# Fitting a minibinder to a putative short chain dehydrogenase

How do you cover a surface that mixes oily side chains with charges and polar backbone groups? Burying hydrocarbon is usually favorable, but a polar group stripped of its water needs a new partner. That is the problem at this site on a putative short chain dehydrogenase from Enterobacterales, approached here by a 66-residue minibinder through two helices.

Every complex shown is a computed model, and every binding outcome is a prediction drawn from those models.

Target sequence: MHYQPKQDLLNDRIILVTGASDGIGREAAMTYARYGATVILLGRNEEKLHQVASHINEETGRQPQWFILDLLTCTSENCQQLAQRIAVNYPRLDGVFA

Starting binder: HNLTPEELRQINLDIGDEIIRRFITRKAKELGLSEEEKQRILSSRLKSFYKMRNMLEDFLTGKMNQ

Here is the predicted structure of the unmutated complex.
Amino acid sequence: MHYQPKQDLLNDRIILVTGASDGIGREAAMTYARYGATVILLGRNEEKLHQVASHINEETGRQPQWFILDLLTCTSENCQQLAQRIAVNYPRLDGVFA
Amino acid sequence: HNLTPEELRQINLDIGDEIIRRFITRKAKELGLSEEEKQRILSSRLKSFYKMRNMLEDFLTGKMNQ
Repeated sequence: MHYQPKQDLLNDRIILVTGASDGIGREAAMTYARYGATVILLGRNEEKLHQVASHINEETGRQPQWFILDLLTCTSENCQQLAQRIAVNYPRLDGVFA
Repeated sequence: HNLTPEELRQINLDIGDEIIRRFITRKAKELGLSEEEKQRILSSRLKSFYKMRNMLEDFLTGKMNQ
């Protein structure tokens, strides 16, 4: 028996979702947003990321930011740059879905 | 709102685990996979989820603790 969680379970939480353009990552992004989380979208297809962000905005009234990163070419340097960009805009990171 | 950081981390993990299980179960039915094939794919994806999440979270947390 599954209890449906409240929409504010993850209020004030900041969750990074990788592979967010489609598939399981897209589903995760929408699920965390439905729980009230601030979601940061990461993927390689900008048009698909924009569509996911728009869908989340329609459901929650909040449009997530996205960043373009190709996991197939991701290096430690790219990850450091991503971390720095996140640190400029967000006070912390509360979770990751990858 | 009175949850500890560790309790919140566990809730985030449980949600991610459930998302993966639901998605793979649905896809296995769509593709007509056997129960054995489904379980193999599910185990592999969950293992990757926990490993990669830990690596990325540790890396990003270390940078934000500057």

Each mutant is built from and compared with the reference, the best design so far. Mutations always refer to the binder.

## 1. What does R45Y do in the second helix?

Result: Predicted binding is reduced. The binder's Arg45 hydrogen-bonds to the backbone of target Ala98, whereas the tyrosine mutant cannot be placed reliably. A stiff ring may be unable to reproduce arginine's flexible reach.

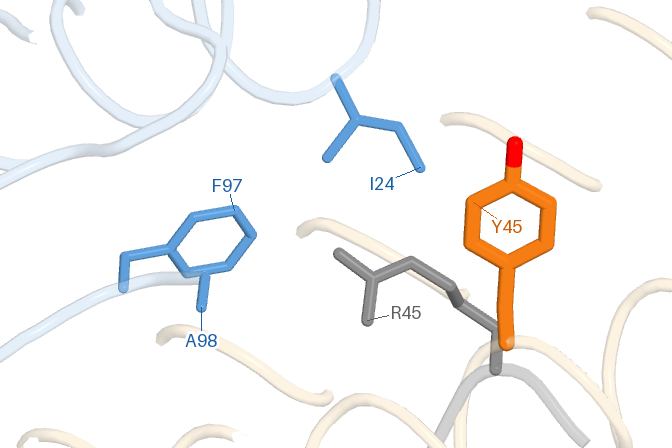
R45Y, with the old side chain in gray, the new one in orange, and target Ile24, Phe97 and Ala98 in blue. These views use one predicted model apiece and draw its polar contacts as dashes; some don't hold up in repeat predictions, and the text doesn't count them.

## 2. How does I20W fare in the first helix?

Result: It ranks far lower. Binder Ile20 nestles against target Ile24 and Phe97, and with tryptophan no convincing complex emerges. Both side chains are hydrophobic, so size or shape is the likely problem.

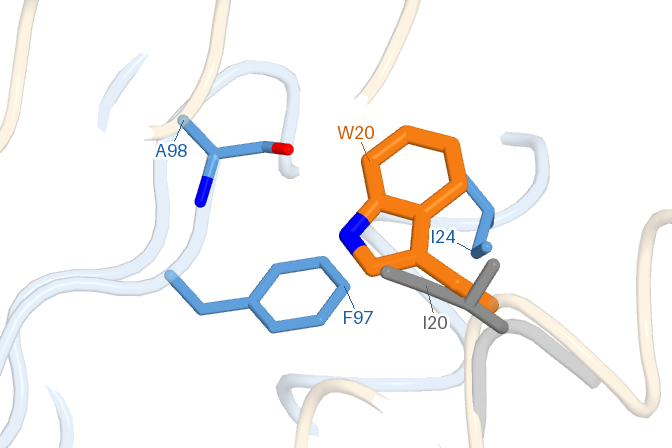
I20W beside target Ile24, Phe97 and Ala98.

## 3. What happens when I19N and I20Y come together?

Result: The pair scores far below the reference. Binder Ile19 lies against target Ala28, Thr31, Tyr32 and Phe97. Asparagine would bring a polar amide into that largely nonpolar patch while tyrosine adds bulk next door. The mutant's placement is uncertain, and neither mutation can be blamed alone.

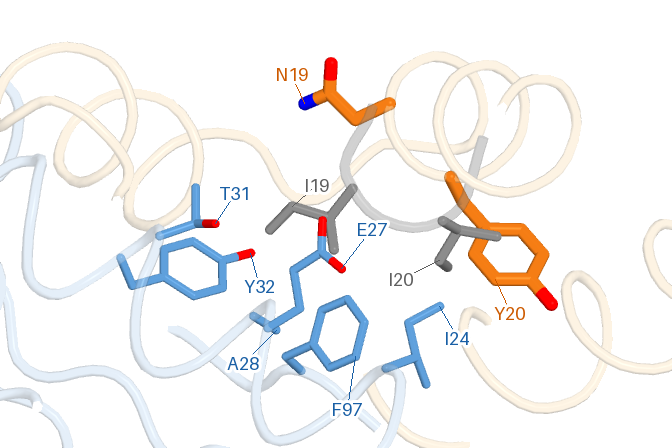
I19N and I20Y overlaid on the reference pose, near target Ile24, Ala28, Tyr32 and Phe97.

## 4. What about I19R on its own?

Result: Predicted binding is sharply reduced, with no dependable bound arrangement. The patch around target Ala28 that holds isoleucine probably accommodates neither arginine's length nor its charge.

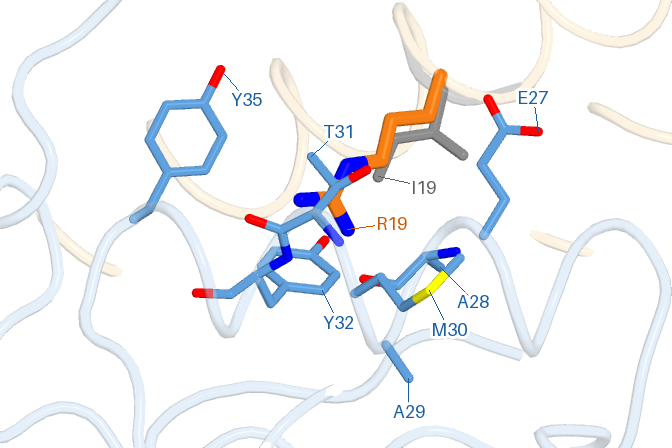
I19R overlaid on the reference pose, near target Glu27, Ala28, Thr31 and Tyr32.

## 5. How do R26I and L60P combine?

Result: This mutant underperforms in silico and has no well-defined position on the target. In the reference, binder Arg26 forms a salt bridge with target Glu27, and binder Leu60 touches target Ala83 and Leu93. Isoleucine removes the charge and proline tends to disrupt helices, so either could contribute.

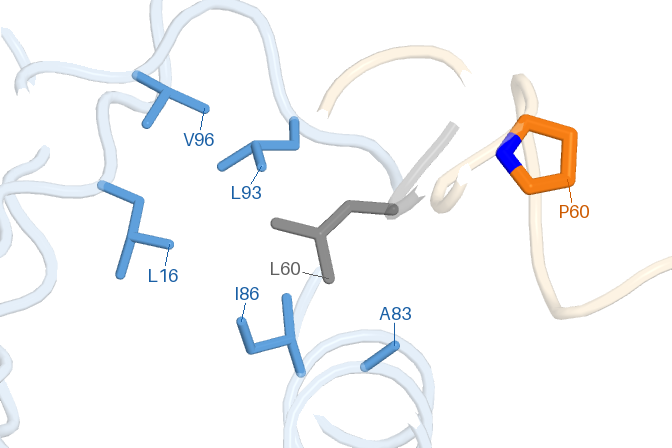
L60P overlaid on the reference pose, near target Ala83, Ile86 and Leu93.

## 6. What follows from L8V with I19V?

Result: Predicted binding is greatly improved, and this mutant becomes the reference. Binder Val8 keeps leucine's contact with target Arg13. Binder Val19 still meets target Ala28 and Thr31, but trades Tyr32 and Phe97 for Glu27.

Nearby, binder Asn12 gains packing and a further hydrogen bond with target Tyr32, and binder Ile11 reaches target Leu10, although binder Ile20 loses target Ile24. Smaller side chains may let the first helix settle differently, but the credit cannot be divided between the mutations.

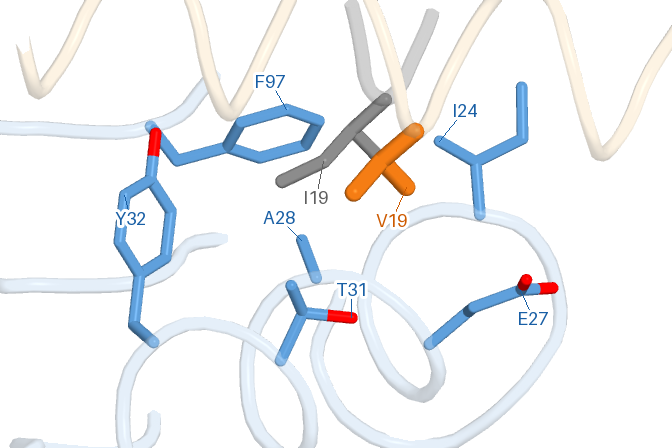
I19V among target Glu27, Ala28, Thr31, Tyr32 and Phe97.

## 7. Where does R26H rank?

Result: It ranks about level with the reference and is not kept. Binder His26 gives up arginine's salt bridge to target Glu27 and finds no lasting partner, while binder Met64 loses target Ala83. The bridge seems to add little, perhaps because water competes for both charges.

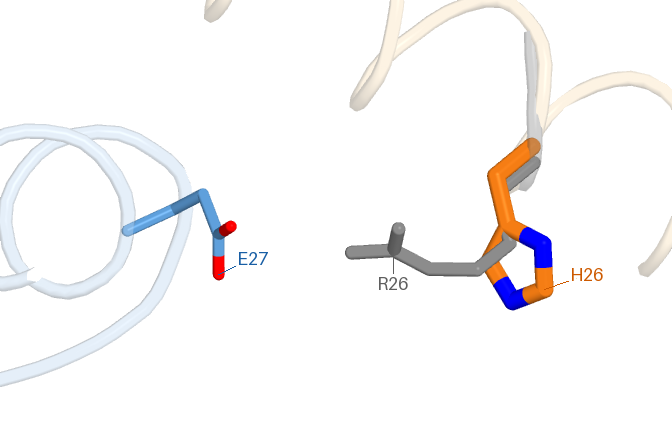
R26H beside target Glu27.

## 8. What is the effect of V19S with I24F?

Result: The mutant ranks far lower, and its binding geometry is unresolved. In the reference, binder Val19 rests on the target helix around Ala28, and the binder's Ile24 touches the target's own Ile24. Serine's polarity, phenylalanine's bulk or both could spoil that fit.

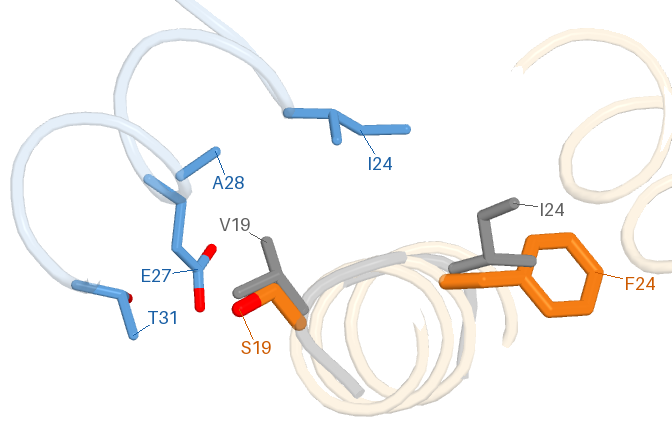
V19S and I24F overlaid on the reference pose, with target Ile24, Glu27, Ala28 and Thr31.

## 9. How does the first helix respond to I11K and I15M?

Result: Predicted binding is reduced. Binder Lys11 holds on to target Leu9 but loses Leu10. Binder Met15 keeps target Tyr32 and Tyr35 and adds Leu10 and Thr31. Elsewhere, contacts form with target Ile15 and Leu71, while some with target Ile24 disappear.

These mixed changes do not clearly explain the drop, though a charge beside the target's leucines may be costly.

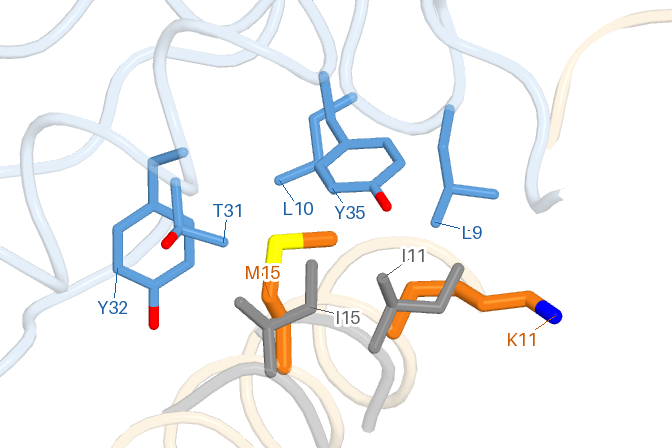
I11K and I15M with target Leu9, Leu10, Thr31, Tyr32 and Tyr35.

## 10. What does V19Y do by itself?

Result: It scores far below the reference, yielding no trustworthy complex. Valine fits against target Glu27, Ala28 and Thr31, where a large aromatic ring would plausibly hold the binder and target helices apart.

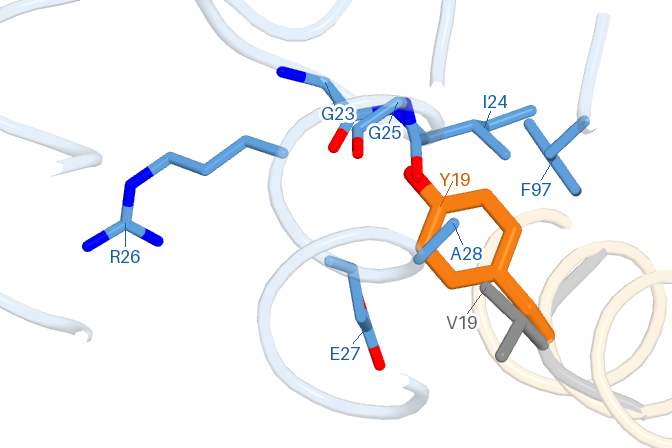
V19Y overlaid on the reference pose, near target Ile24, Glu27, Ala28 and Phe97.

## 11. How does N12A compare?

Result: It outperforms the reference in silico and is carried forward. Binder Ala12 retains the backbone hydrogen bond to target Tyr32 but sheds asparagine's additional hydrogen bond and packing there.

Lost contacts do not explain a gain. Alanine's strong preference for helices may help, as may avoiding the cost of pulling an amide out of water.

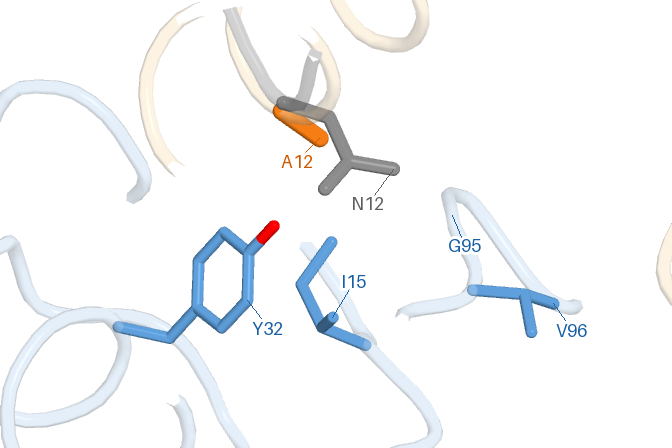
N12A with target Ile15, Tyr32, Gly95 and Val96.

## 12. What comes of L60I?

Result: Predicted binding is essentially unchanged, so leucine stays. Both isomers lie against target Ala83 and Leu93, suggesting some tolerance for hydrophobic shape. Binder Ile15 loses target Leu10 and binder Met64 loses target Leu93, without an evident penalty.

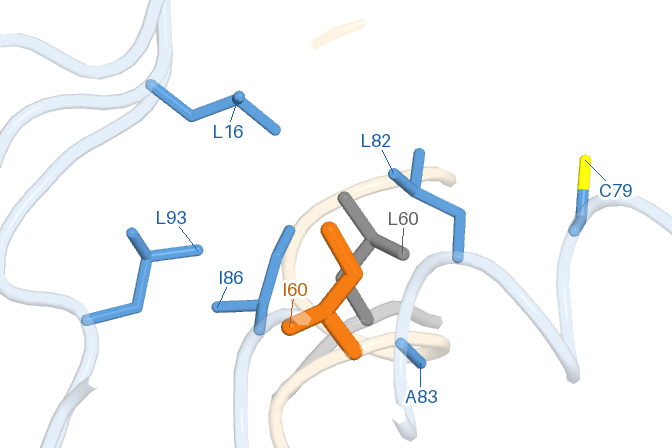
L60I among target Leu82, Ala83, Ile86 and Leu93.

## 13. Where does F23Y land?

Result: It scores about the same and is set aside. Either ring covers target Gly23 and Ile24, so the added hydroxyl appears to be tolerated. The salt bridge from binder Arg22 to target Glu27 also drops out.

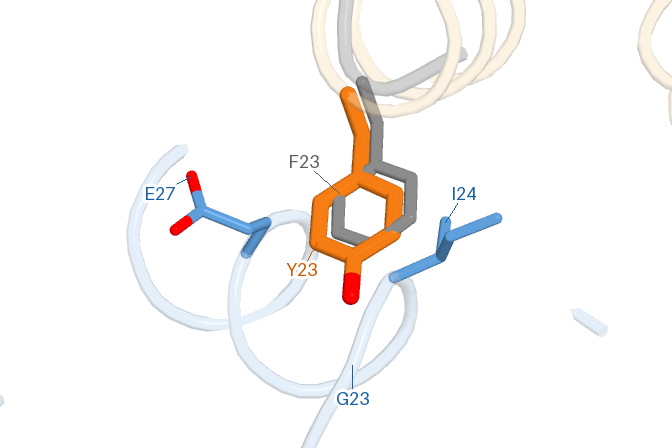
F23Y beside target Gly23, Ile24 and Glu27.

## 14. What if R22D accompanies F23Y?

Result: The ranking hardly moves, and the reference stands. Binder Arg22 had a salt bridge to target Glu27 and a hydrogen bond to target Thr31, while aspartate makes no persistent contact. Binder Tyr23 keeps the ring's contacts and adds target Glu27, and binder Lys63 loses target Gln80. Tolerance of a charge reversal again suggests that an individual salt bridge here matters little.

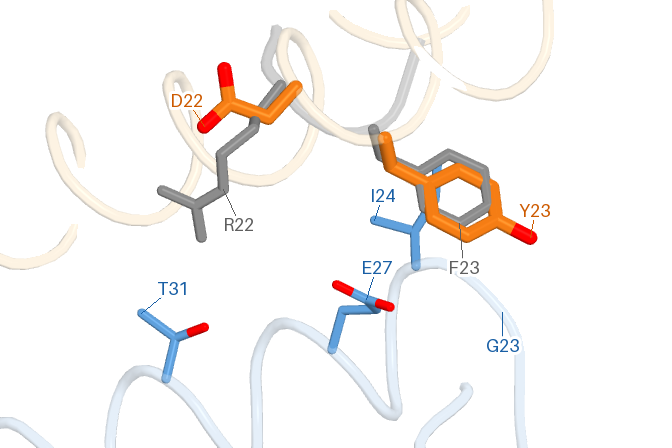
R22D and F23Y with target Gly23, Ile24, Glu27 and Thr31.

## 15. How do G16L and V19Y perform together?

Result: They underperform by a wide margin in silico, with no credible docking arrangement. Binder Gly16 makes a backbone hydrogen bond to target Tyr32, a close approach that leucine might block. However, V19Y alone already ranked far lower, probably by crowding target Ala28, so the effect of G16L remains unknown.

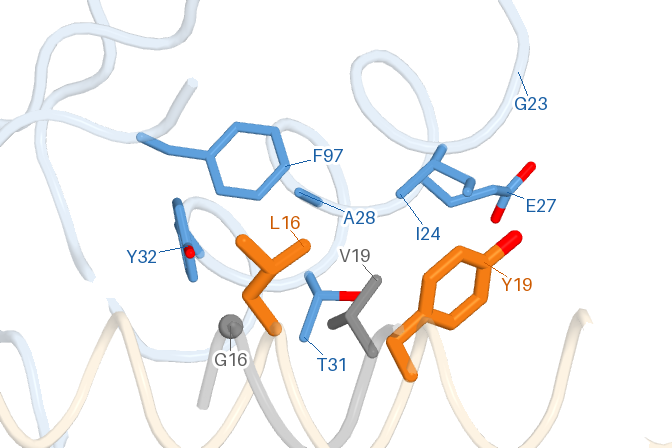
G16L and V19Y near target Glu27, Ala28, Thr31, Tyr32 and Phe97.

## 16. What does R53S do in the second helix?

Result: It ranks far higher and becomes the reference. Where binder Arg53 leaned against target Val96, Ser53 hydrogen-bonds to the target backbone at Val96 and Ala98. Binder Glu57 gains contact with target Gly95, while binder Arg45 loses target Ile24. A short side chain with a hydroxyl probably satisfies these backbone groups while letting the helix sit close.

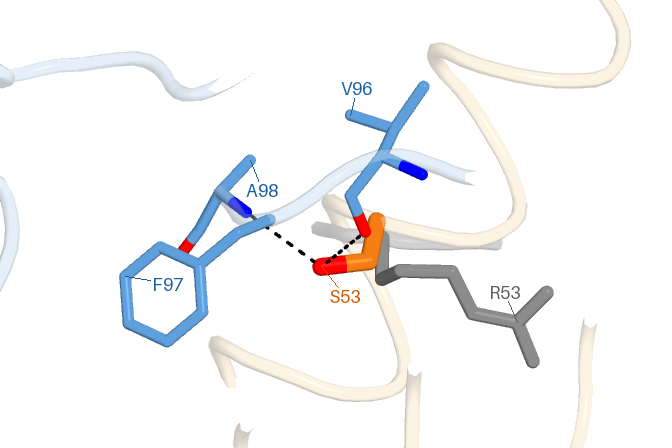
R53S beside target Val96, Phe97 and Ala98.

## What this target wants from a binder

The best design of the series carries L8V, N12A, I19V and R53S, and its predicted binding is greatly improved over the start.

Final binder: HNLTPEEVRQIALDIGDEVIRRFITRKAKELGLSEEEKQRILSSRLKSFYKMSNMLEDFLTGKMNQ

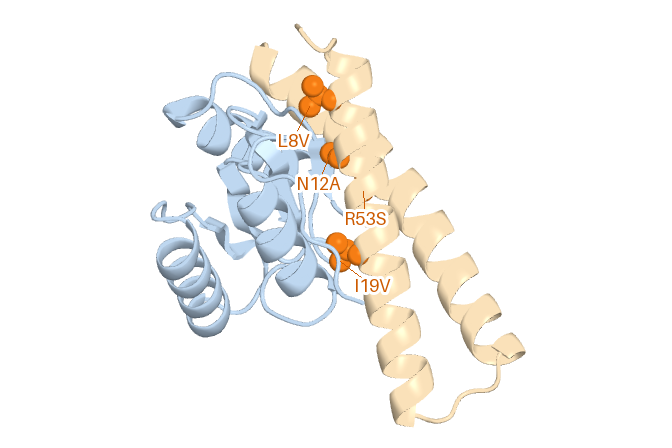
The whole final complex, with the target in pale blue, the binder in pale orange, and side chains that differ from the start as orange spheres.

In this confidently modeled interface, the binder's first helix lays Ile11, Ile15, Val19, Ile20 and Phe23 across a target surface that includes Leu9, Leu10, Ile24, Ala28, Tyr32 and Phe97. The predictions favor compact hydrophobic residues at binder positions 19 and 20, with Val19 ranking best in the company of Val8. They prefer alanine to asparagine at position 12, which joins binder Gly16 in backbone hydrogen bonding to target Tyr32. Binder position 23 accepts phenylalanine or tyrosine.

On the second helix, the predictions favor serine at position 53, facing the target backbone at Val96 and Ala98, and arginine over tyrosine at 45. Binder Phe49, Leu56, Leu60 and Met64 supply hydrophobic packing, with isoleucine serving about equally at 60.

The predictions argue against large or charged residues at binder position 19 and tryptophan at 20. Small polar residues at 19, lysine at 11 and proline at 60 are also suspect, though each appears only alongside another mutation. Overall, a close fit appears to count for more than any single salt bridge to target Glu27.